Fitting a minibinder to the helical surface of PaaC

A surface that mixes oily side chains with acidic and polar ones poses an awkward problem. Covering the oily parts is favorable, but it also strips water from their neighbors, which then need new partners. Such is the mostly helical site considered here, on the phenylacetate-CoA oxygenase subunit PaaC from Chloroflexota. All structures and binding outcomes below are computed predictions, not laboratory measurements.

The target sequence: MTAEVTLDAPARAAEAELLMSVADDEFVIGFWDSEWTGIAPMLEEDVATSSIAQDELGHAKALYELLAELTDDDADRIAFGRDADAFRHAALLNHARVDWAFSVARRWLYETADAVRLAALSSSSHEPLALLAGKMRREETYHRLHADTWFRRLSDGAPEGRERLATAFECLWADAQEIFAPLEREETLVGAKILSQPMRELHATWSSQVRPMLEPLAEGLTPAEPSPDGRRRRTDDFRWLHGEFTMVARSEEDATW

The starting binder, 63 residues long: MTPEEKVKMRKEQAQVMKDVHEKQLAKAGKPSFLRLFLKYQIKKFEYVIGLEVDENGKIVPED

Structure prediction before any mutation:
């Protein structure tokens, strides 16, 4: 942070809420993608999935570092030291690994939504956030291409794969809306131009982009609104994942965090 | 392809990926996101390496 972009206390608290939500999204999806390591449908997909997960962890780390600066905390403590109930990722990321089509649908929903979110964050009045979002956008190009490739492969492929993909979208559609759940301190973010548009507008932009693409595959996906509580619901699937990655952190004998 | 052949192929690839990740881990600094994540990935590769096929052709976990 430079003195030129120093945030006052309300703005710092508001941006901390925003950063927690985005960082937890990136962190959690990285671990869910890692659950495919060694069991993906093809060898090349093991490599791709591992690389994507490492990129997501790198994004989460940078976001947690900025969050830690705003809150006088430590990025490693935020990432690995919190209870499961303190996490604020979207409901889309509460689901365990089901099958490859489910993971394709989740990744595609996340990547399309994240593209809209990062575009808005890259225009932030808070320069460190804008620069980080801009860097993340450039790095996500290959993640989006990978997601789009698999989306087309399954939707244009054999009936069974197409049906599994459609079922996955039907299952995940409501939870995907929660990426755009309104933030408690959102008025402060928008007023300070830390967030260039309210979540409601970003949600509308995303919905207008993805619904035409999904309609041929999964008709009947109705317009849905994010719940204000969508980032506060934790599940047994997530608690399991949280236990797994915090167990690795706890097993590090010389870890100083 | 038989279950045995599938498991053998999976184990061979998991061993390659584990070796790559272990080299990355050896170069990683003090505790960090990268170090912890590499350890997490290595545990998943070790799970795959431990898979077996039972007498009925079913893939079974090994602990």
């Amino acid at each position: 942070m430079t003195a030129e972009v120093t945030l006052d206390a309300p703005a710092r608290a508001a941006e901390a809420e925003l950063l927690m939500s985005v960082a937890d999204d990136e962190f959690v999806i990285g671990f869910w993608d890692s659950e495919w390591t060694g069991i993906a449908p093809m060898l090349e997909e093991d490599v791709a999935t591992s690389s994507i997960a490492q990129d997501e962890l790198g994004h989460a780390k940078a976001l947690y570092e900025l969050l830690a600066e705003l809150t006088d905390d430590d990025a490693d403590r935020i990432a690995f030291g919190r209870d499961a109930d303190a996490f604020r990722h979207a409901a889309l990321l509460n689901h365990a690994r089901v099958d490859w089509a489910f993971s394709v649908a989740r990744r595609w929903l996340y990547e399309t939504a994240d593209a809209v979110r990062l575009a808005a964050l890259s225009s932030s009045s808070h320069e460190p956030l804008a620069l980080l979002a801009g860097k993340m956008r450039r790095e996500e190009t290959y993640h989006r291409l990978h997601a789009d490739t698999w989306f087309r492969r399954l939707s244009d492929g054999a009936p069974e794969g197409r049906e599994r993909l459609a079922t996955a979208f039907e299952c995940l559609w409501a939870d995907a809306q929660e990426i755009f759940a309104p933030l408690e301190r959102e008025e402060t973010l928008v007023g300070a131009k830390i967030l260039s548009q309210p979540m409601r507008e970003l949600h509308a932009t995303w919905s207008s982009q993805v619904r035409p693409m999904l309609e041929p595959l999964a008709e009947g996906l109705t317009p849905a609104e994010p719940s204000p509580d969508g980032r506060r619901r934790r599940t047994d699937d997530f608690r399991w994942l949280h236990g797994e990655f915090t167990m690795v952190a706890r097993s590090e004998e010389d870890a100083t965090w | 392809m038989t279950p045995e052949e599938k498991v053998k192929m999976r184990k061979e690839q998991a061993q390659v990926m584990k070796d790559v990740h272990e080299k990355q881990l050896a170069k990683a600094g003090k505790p960090s996101f990268l170090r912890l994540f590499l350890k997490y990935q290595i545990k998943k590769f070790e799970y795959v390496i431990g898979l077996e096929v039972d007498e009925n052709g079913k893939i079974v976990p090994e602990d």

Each step mutates the reference, meaning the best binder so far. Mutations are always in the binder, and the residues they contact belong to the target.

Does binding survive changing arginine 10 to leucine, in the first helix? The starting binder has no reliable placement on PaaC, so Arg10 has no assignable partners. Predicted binding comes through about the same. The variant cannot be placed with confidence either, and the start remains the reference.

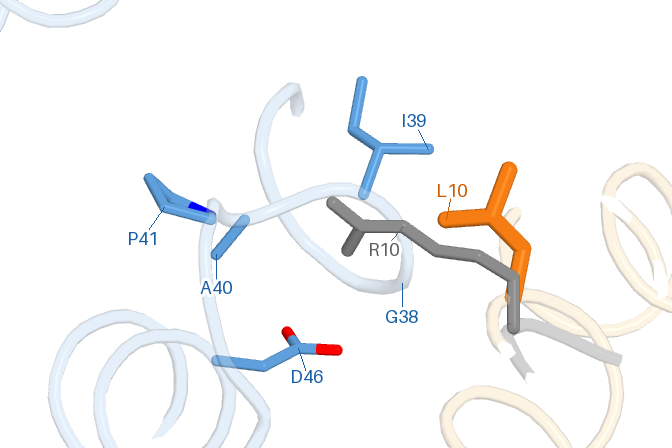
Arginine 10 to leucine near target Gly38, Ile39 and Asp46, with the old side chain gray, the new one orange and target residues blue. These views use one predicted model apiece and draw its polar contacts as dashes; the text follows the consensus of the predictions, so the two can differ.

What happens to affinity when the second helix takes arginine 35 to lysine, leucine 36 to isoleucine and tyrosine 40 to alanine? Their original contacts are likewise unknown. Predicted affinity holds steady. The pose stays uncertain, so this says little about the value of the tyrosine ring, and the mutations are dropped.

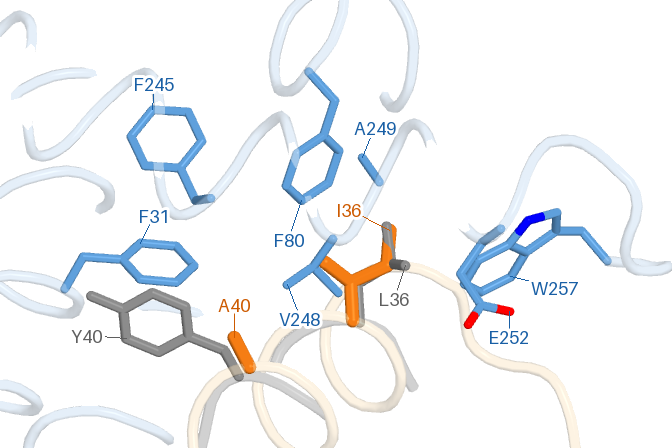
Leucine 36 to isoleucine and tyrosine 40 to alanine, with target Phe31, Phe80 and Phe245.

Would phenylalanine 33 to glutamine, arginine 35 to phenylalanine and tyrosine 40 to leucine, on that same unplaced helix, give a stronger binder or a weaker one? A weaker one, by prediction. Without a trustworthy pose on either side, contacts cannot explain the decline, and the reference stands.

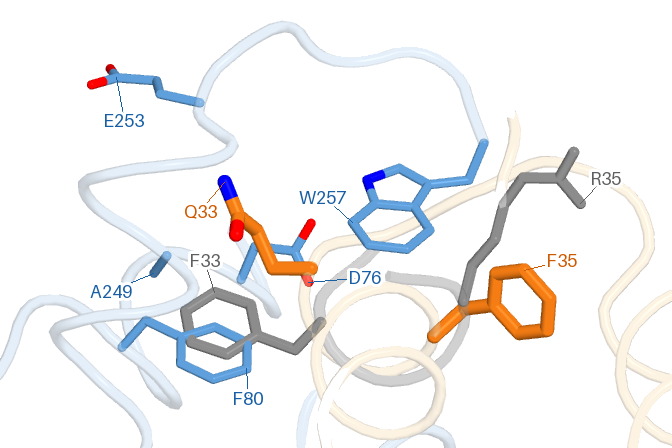
Phenylalanine 33 to glutamine and arginine 35 to phenylalanine near target Asp76, Phe80 and Trp257, with the old binder laid onto the new pose.

Is arginine 10 to phenylalanine an improvement, at a position whose partners are still undefined? No, computed binding is neither better nor worse. An aromatic ring does no more than leucine to settle the binder, and it is not kept.

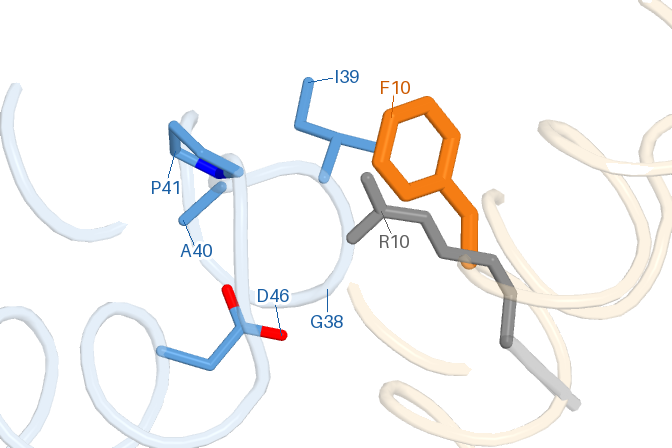
Arginine 10 to phenylalanine beside target Gly38, Ile39 and Pro41.

What should we expect from phenylalanine 45 to alanine in the second helix, plus aspartate 63 to leucine at the chain's end? Neither original residue has dependable contacts. The prediction is far stronger engagement, and this variant becomes the reference. A defined pose appears, with Ala45 just grazing target Thr37, while Leu63 rests against Ile39 and hydrogen bonds through its backbone to Arg97. Removing a bulky ring may let the helix seat, or the new leucine may secure the tail, but their effects cannot be separated.

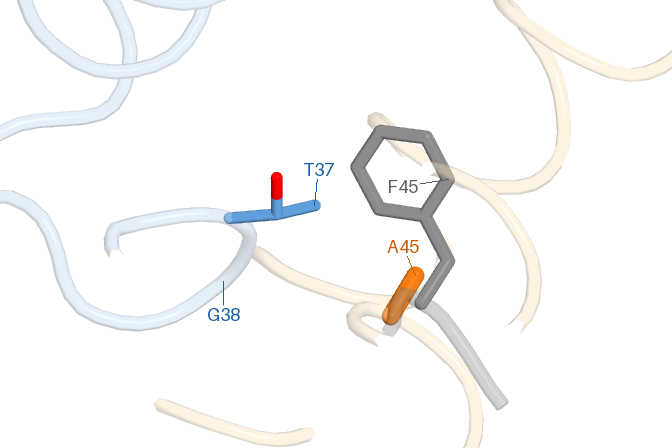
Phenylalanine 45 to alanine next to target Thr37 and Gly38.

Does binding stay intact through glutamine 24 to phenylalanine, phenylalanine 37 to tryptophan and lysine 43 to glycine? From the first helix, Gln24 hydrogen bonds to target Gln54. From the second, Phe37 nestles among Gly30, Phe31, Ser34, Ala53, Gln54 and Leu57, and Lys43 forms a salt bridge with Glu244. No, predicted binding weakens sharply, and the reference stays. Trp37 still occupies the patch and bonds to Ser34, but positions 24 and 43 lose their partners, and binder Gln41 gives up its bond to Gln54. Lost polar pairs, crowding and a helix loosened by glycine could all contribute.

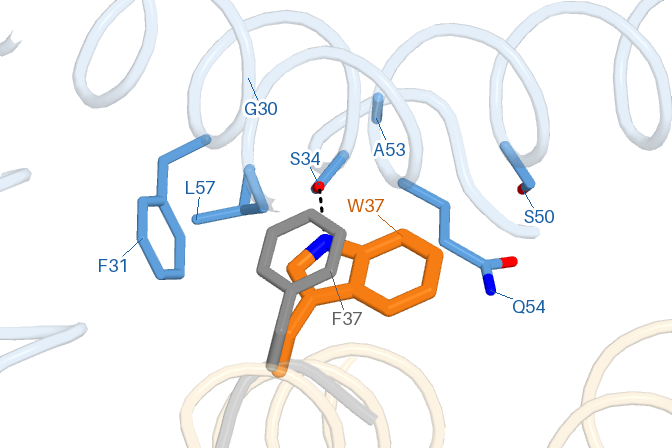
Phenylalanine 37 to tryptophan among target Phe31, Ser34, Gln54 and Leu57.

How does affinity respond to lysine 30 to asparagine together with phenylalanine 37 to serine? Lys30, in the loop between the helices, only brushes target Thr256, whereas Phe37 covers the patch around Phe31 and Leu57. Computed affinity is about unchanged, so neither is adopted. Asn30 finds no lasting partner and Ser37 touches only Gln54. Binder Leu36, Tyr40 and Gln41 gain contacts, which may offset the missing ring and other losses.

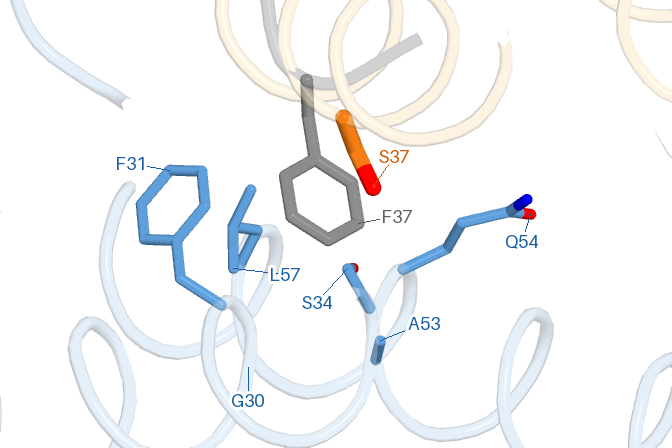
Phenylalanine 37 to serine facing target Phe31, Ala53, Gln54 and Leu57.

Would lysine 39 to serine help or hurt? This second-helix lysine lies against target Glu252 and forms a salt bridge with it. Neither, according to the prediction, and the reference keeps its lysine. Ser39 hydrogen bonds to the same glutamate, which plausibly stands in for the charge pair.

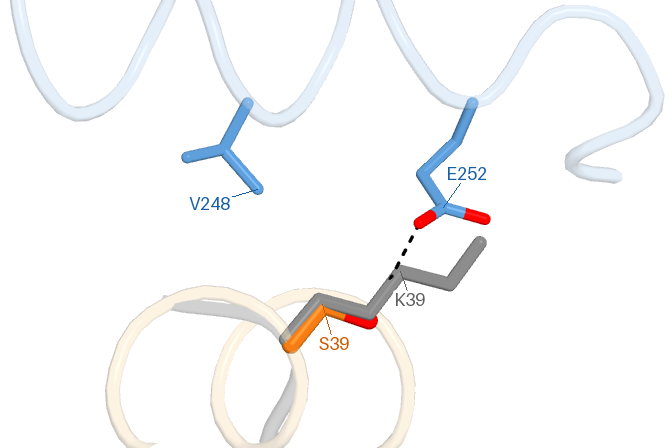
Lysine 39 to serine with target Val248 and Glu252.

Does methionine 17 to leucine improve binding? Met17, in the first helix, leans on target Thr37, Asp46 and Val47. No, modelled binding is much the same, and methionine stays. Leucine reaches the same partners, as one might expect from a nonpolar side chain of similar size.

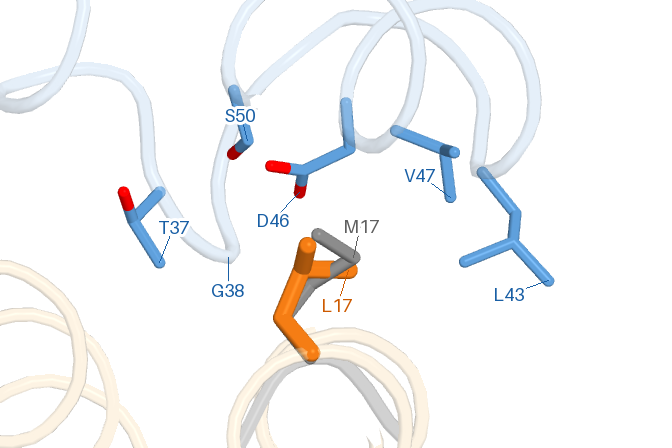
Methionine 17 to leucine against target Thr37, Asp46 and Val47.

What follows from phenylalanine 37 to leucine combined with glutamine 41 to histidine? Phe37 fills its patch, and Gln41, one helical turn along, hydrogen bonds to target Ser34, Gln54 and the backbone of Ser50. Engagement is predicted to be far weaker, and the pair is discarded. Leu37 retains Phe31 and Leu57, but His41 makes none of those bonds and only skims Ser34 and Leu57. Binder Gln13 and Val16 lose contacts too. A rigid imidazole probably cannot reproduce the geometry of glutamine's amide, although this step alone cannot assign blame.

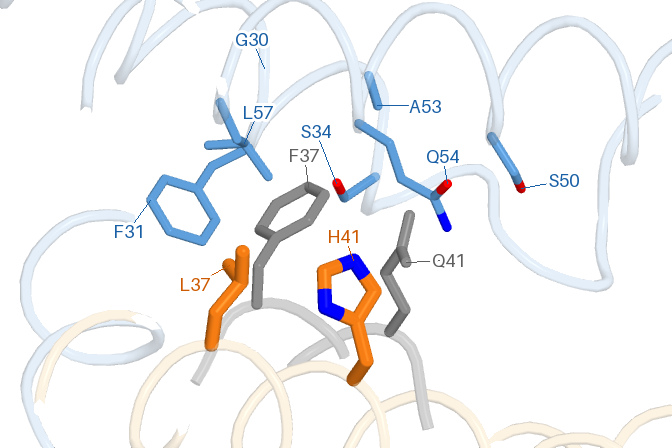
Phenylalanine 37 to leucine and glutamine 41 to histidine, with target Phe31, Ser34, Ser50 and Gln54.

Does binding survive arginine 10 to leucine, valine 20 to isoleucine and phenylalanine 37 to leucine? Arg10 lies against target Ile39, Val20 in the first helix has no regular partner, and Phe37 sits in its usual patch. Yes, predicted binding improves, and all three enter the reference. Leu10 keeps Ile39, Ile20 lightly touches Val47, and Leu37 contacts Phe31, Ala53, Gln54 and Leu57. Binder His21 gains a hydrogen bond to Ser50, while Leu63 leaves Ile39.

The helices may seat better, but no single mutation can claim the gain. Because Leu37 is acceptable here, His41 becomes the likelier cause of the previous decline.

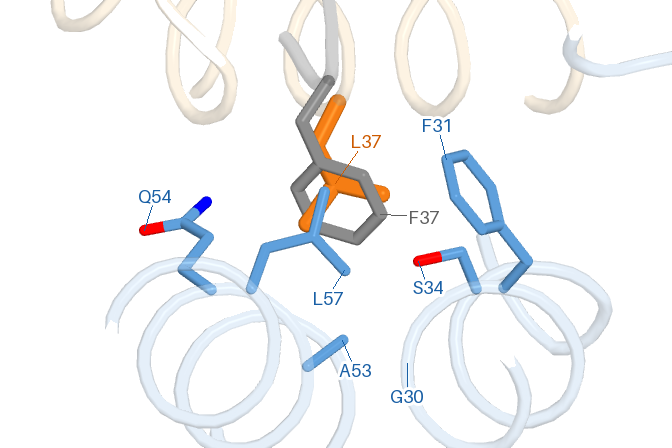
Phenylalanine 37 to leucine among target Phe31, Ala53, Gln54 and Leu57.

What happens to affinity with alanine 14 to glycine? This first-helix alanine makes only glancing contact with target Gly38. Predicted affinity stays level, and alanine is retained. Glycine makes the same faint contact, suggesting that the methyl group contributes little.

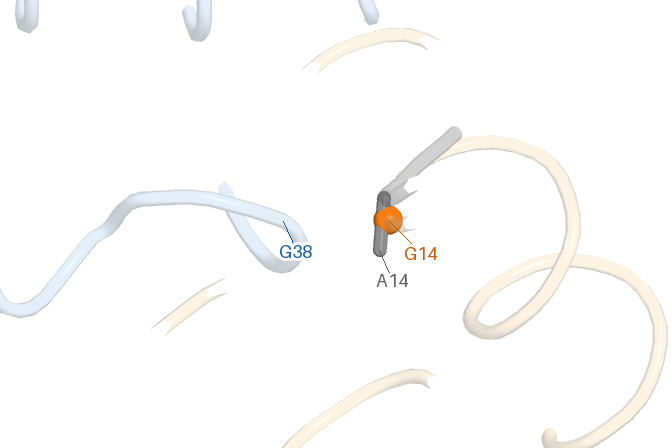
Alanine 14 to glycine opposite target Gly38.

Would methionine 17 to tyrosine, lysine 44 to glutamine and valine 48 to serine tighten or loosen the binder's hold on PaaC? Met17 now touches target Leu43, Asp46 and Val47. On the second helix, Lys44 forms salt bridges with Glu35 and Glu244, and Val48 covers Gly38 and Ile39. The predicted hold is far weaker, and the reference is unchanged. The binder no longer has a reliable pose. Extra bulk at 17, lost charge at 44 and lost nonpolar surface at 48 are all plausible causes.

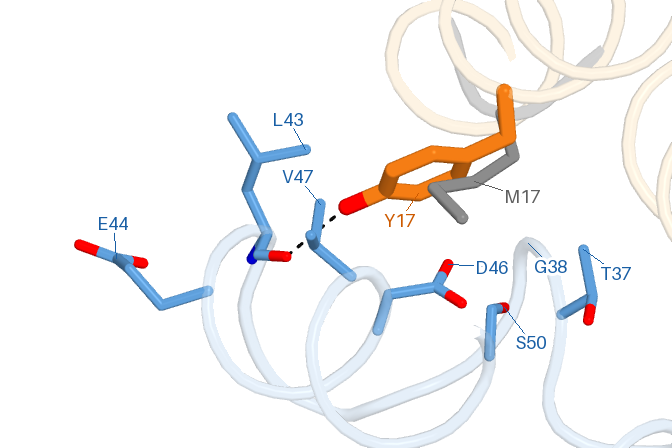
Methionine 17 to tyrosine near target Leu43, Asp46 and Val47.

Is a variant with glutamine 13 to valine, valine 16 to aspartate and methionine 17 to lysine an improvement? All three original residues touch target Leu43, and Gln13 also hydrogen bonds to Asp46 and the backbone of Ala40. No, it is a large predicted regression and is set aside. The placement again becomes uncertain. Valine's side chain cannot make glutamine's bonds, and burying charges against a leucine is probably costly, though these effects are not isolated.

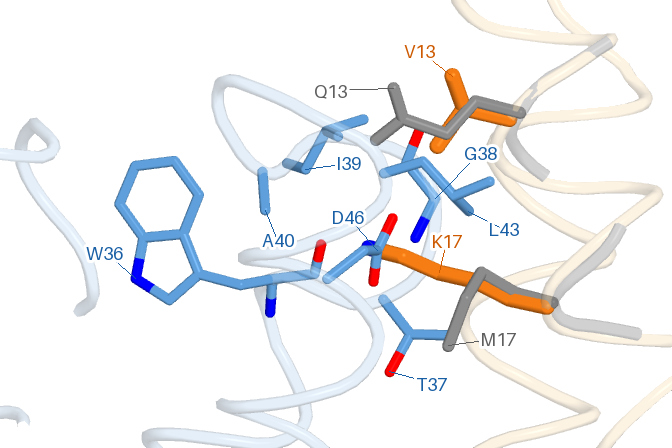
Methionine 17 to lysine and glutamine 13 to valine near target Ala40, Leu43 and Asp46, with the variant laid onto the earlier pose.

What is the likely consequence of lysine 39 to methionine, given the lysine's salt bridge to target Glu252? No real change in engagement is predicted, so lysine stays. Met39 lies along Val248 and Glu252, while binder Lys44 loses its bridge to Glu244. With both serine and methionine tolerated, the charge at 39 appears dispensable.

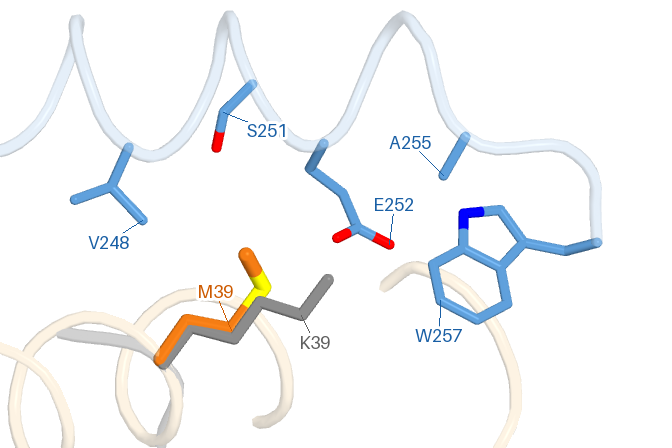
Lysine 39 to methionine beside target Val248, Glu252 and Trp257.

Does binding survive proline 31 to aspartate? Pro31, in the loop just before the second helix, scarcely reaches target Glu252. Yes, predicted binding improves, and the variant becomes the reference. Asp31 rests against target Lys61, binder Ser32 gains a hydrogen bond to Asp76, and Phe33 adds contact with Ala75. A negative charge near the lysine may help, though no salt bridge is modelled, and removing proline's constraint may let the start of the helix fit more closely.

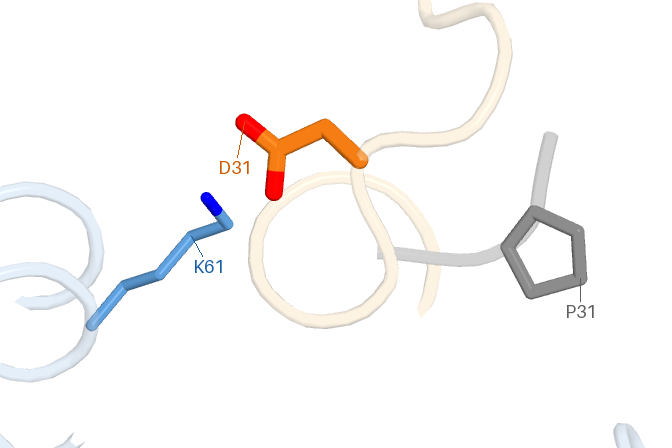
Proline 31 to aspartate near target Lys61, with the old binder laid onto the new pose.

This last reference is the best design overall, with far better predicted binding than the start. It carries Leu10, Ile20, Asp31, Leu37, Ala45 and Leu63.

Its sequence: MTPEEKVKMLKEQAQVMKDIHEKQLAKAGKDSFLRLLLKYQIKKAEYVIGLEVDENGKIVPEL

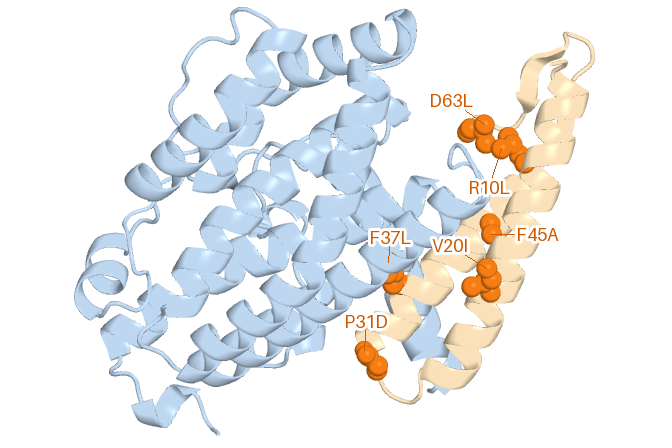
The final complex, with the target pale blue, the binder pale orange and side chains that differ from the start as orange spheres.

The predictions favor a binder whose two helices combine nonpolar packing with well-placed polar groups. On the first helix, that means Leu10 against target Ile39, Val16 against Leu43, and methionine or leucine at 17 by Val47. Binder Gln13, His21 and Gln24 supply hydrogen bonds to Asp46, Ser50 and Gln54, respectively.

On the second helix, Phe33 and Tyr40 meet the target's aromatic patches, with Leu36, Leu37 and Val48 providing aliphatic packing. Glutamine is favored at 41, where it links target Ser34, Ser50 and Gln54. Basic residues at 35, 43 and 44 face target glutamates, and aspartate is preferred to proline at 31. A small residue at 45 and leucine at 63 are supported as a pair, while positions 14 and 39 allow some latitude.

The predictions disfavor combinations that put charges at 16 and 17, replace the glutamines at 13, 24 or 41, or enlarge 17 while giving up Lys44 and Val48. Those warnings come from grouped mutations, so they apply most firmly to the combinations tried.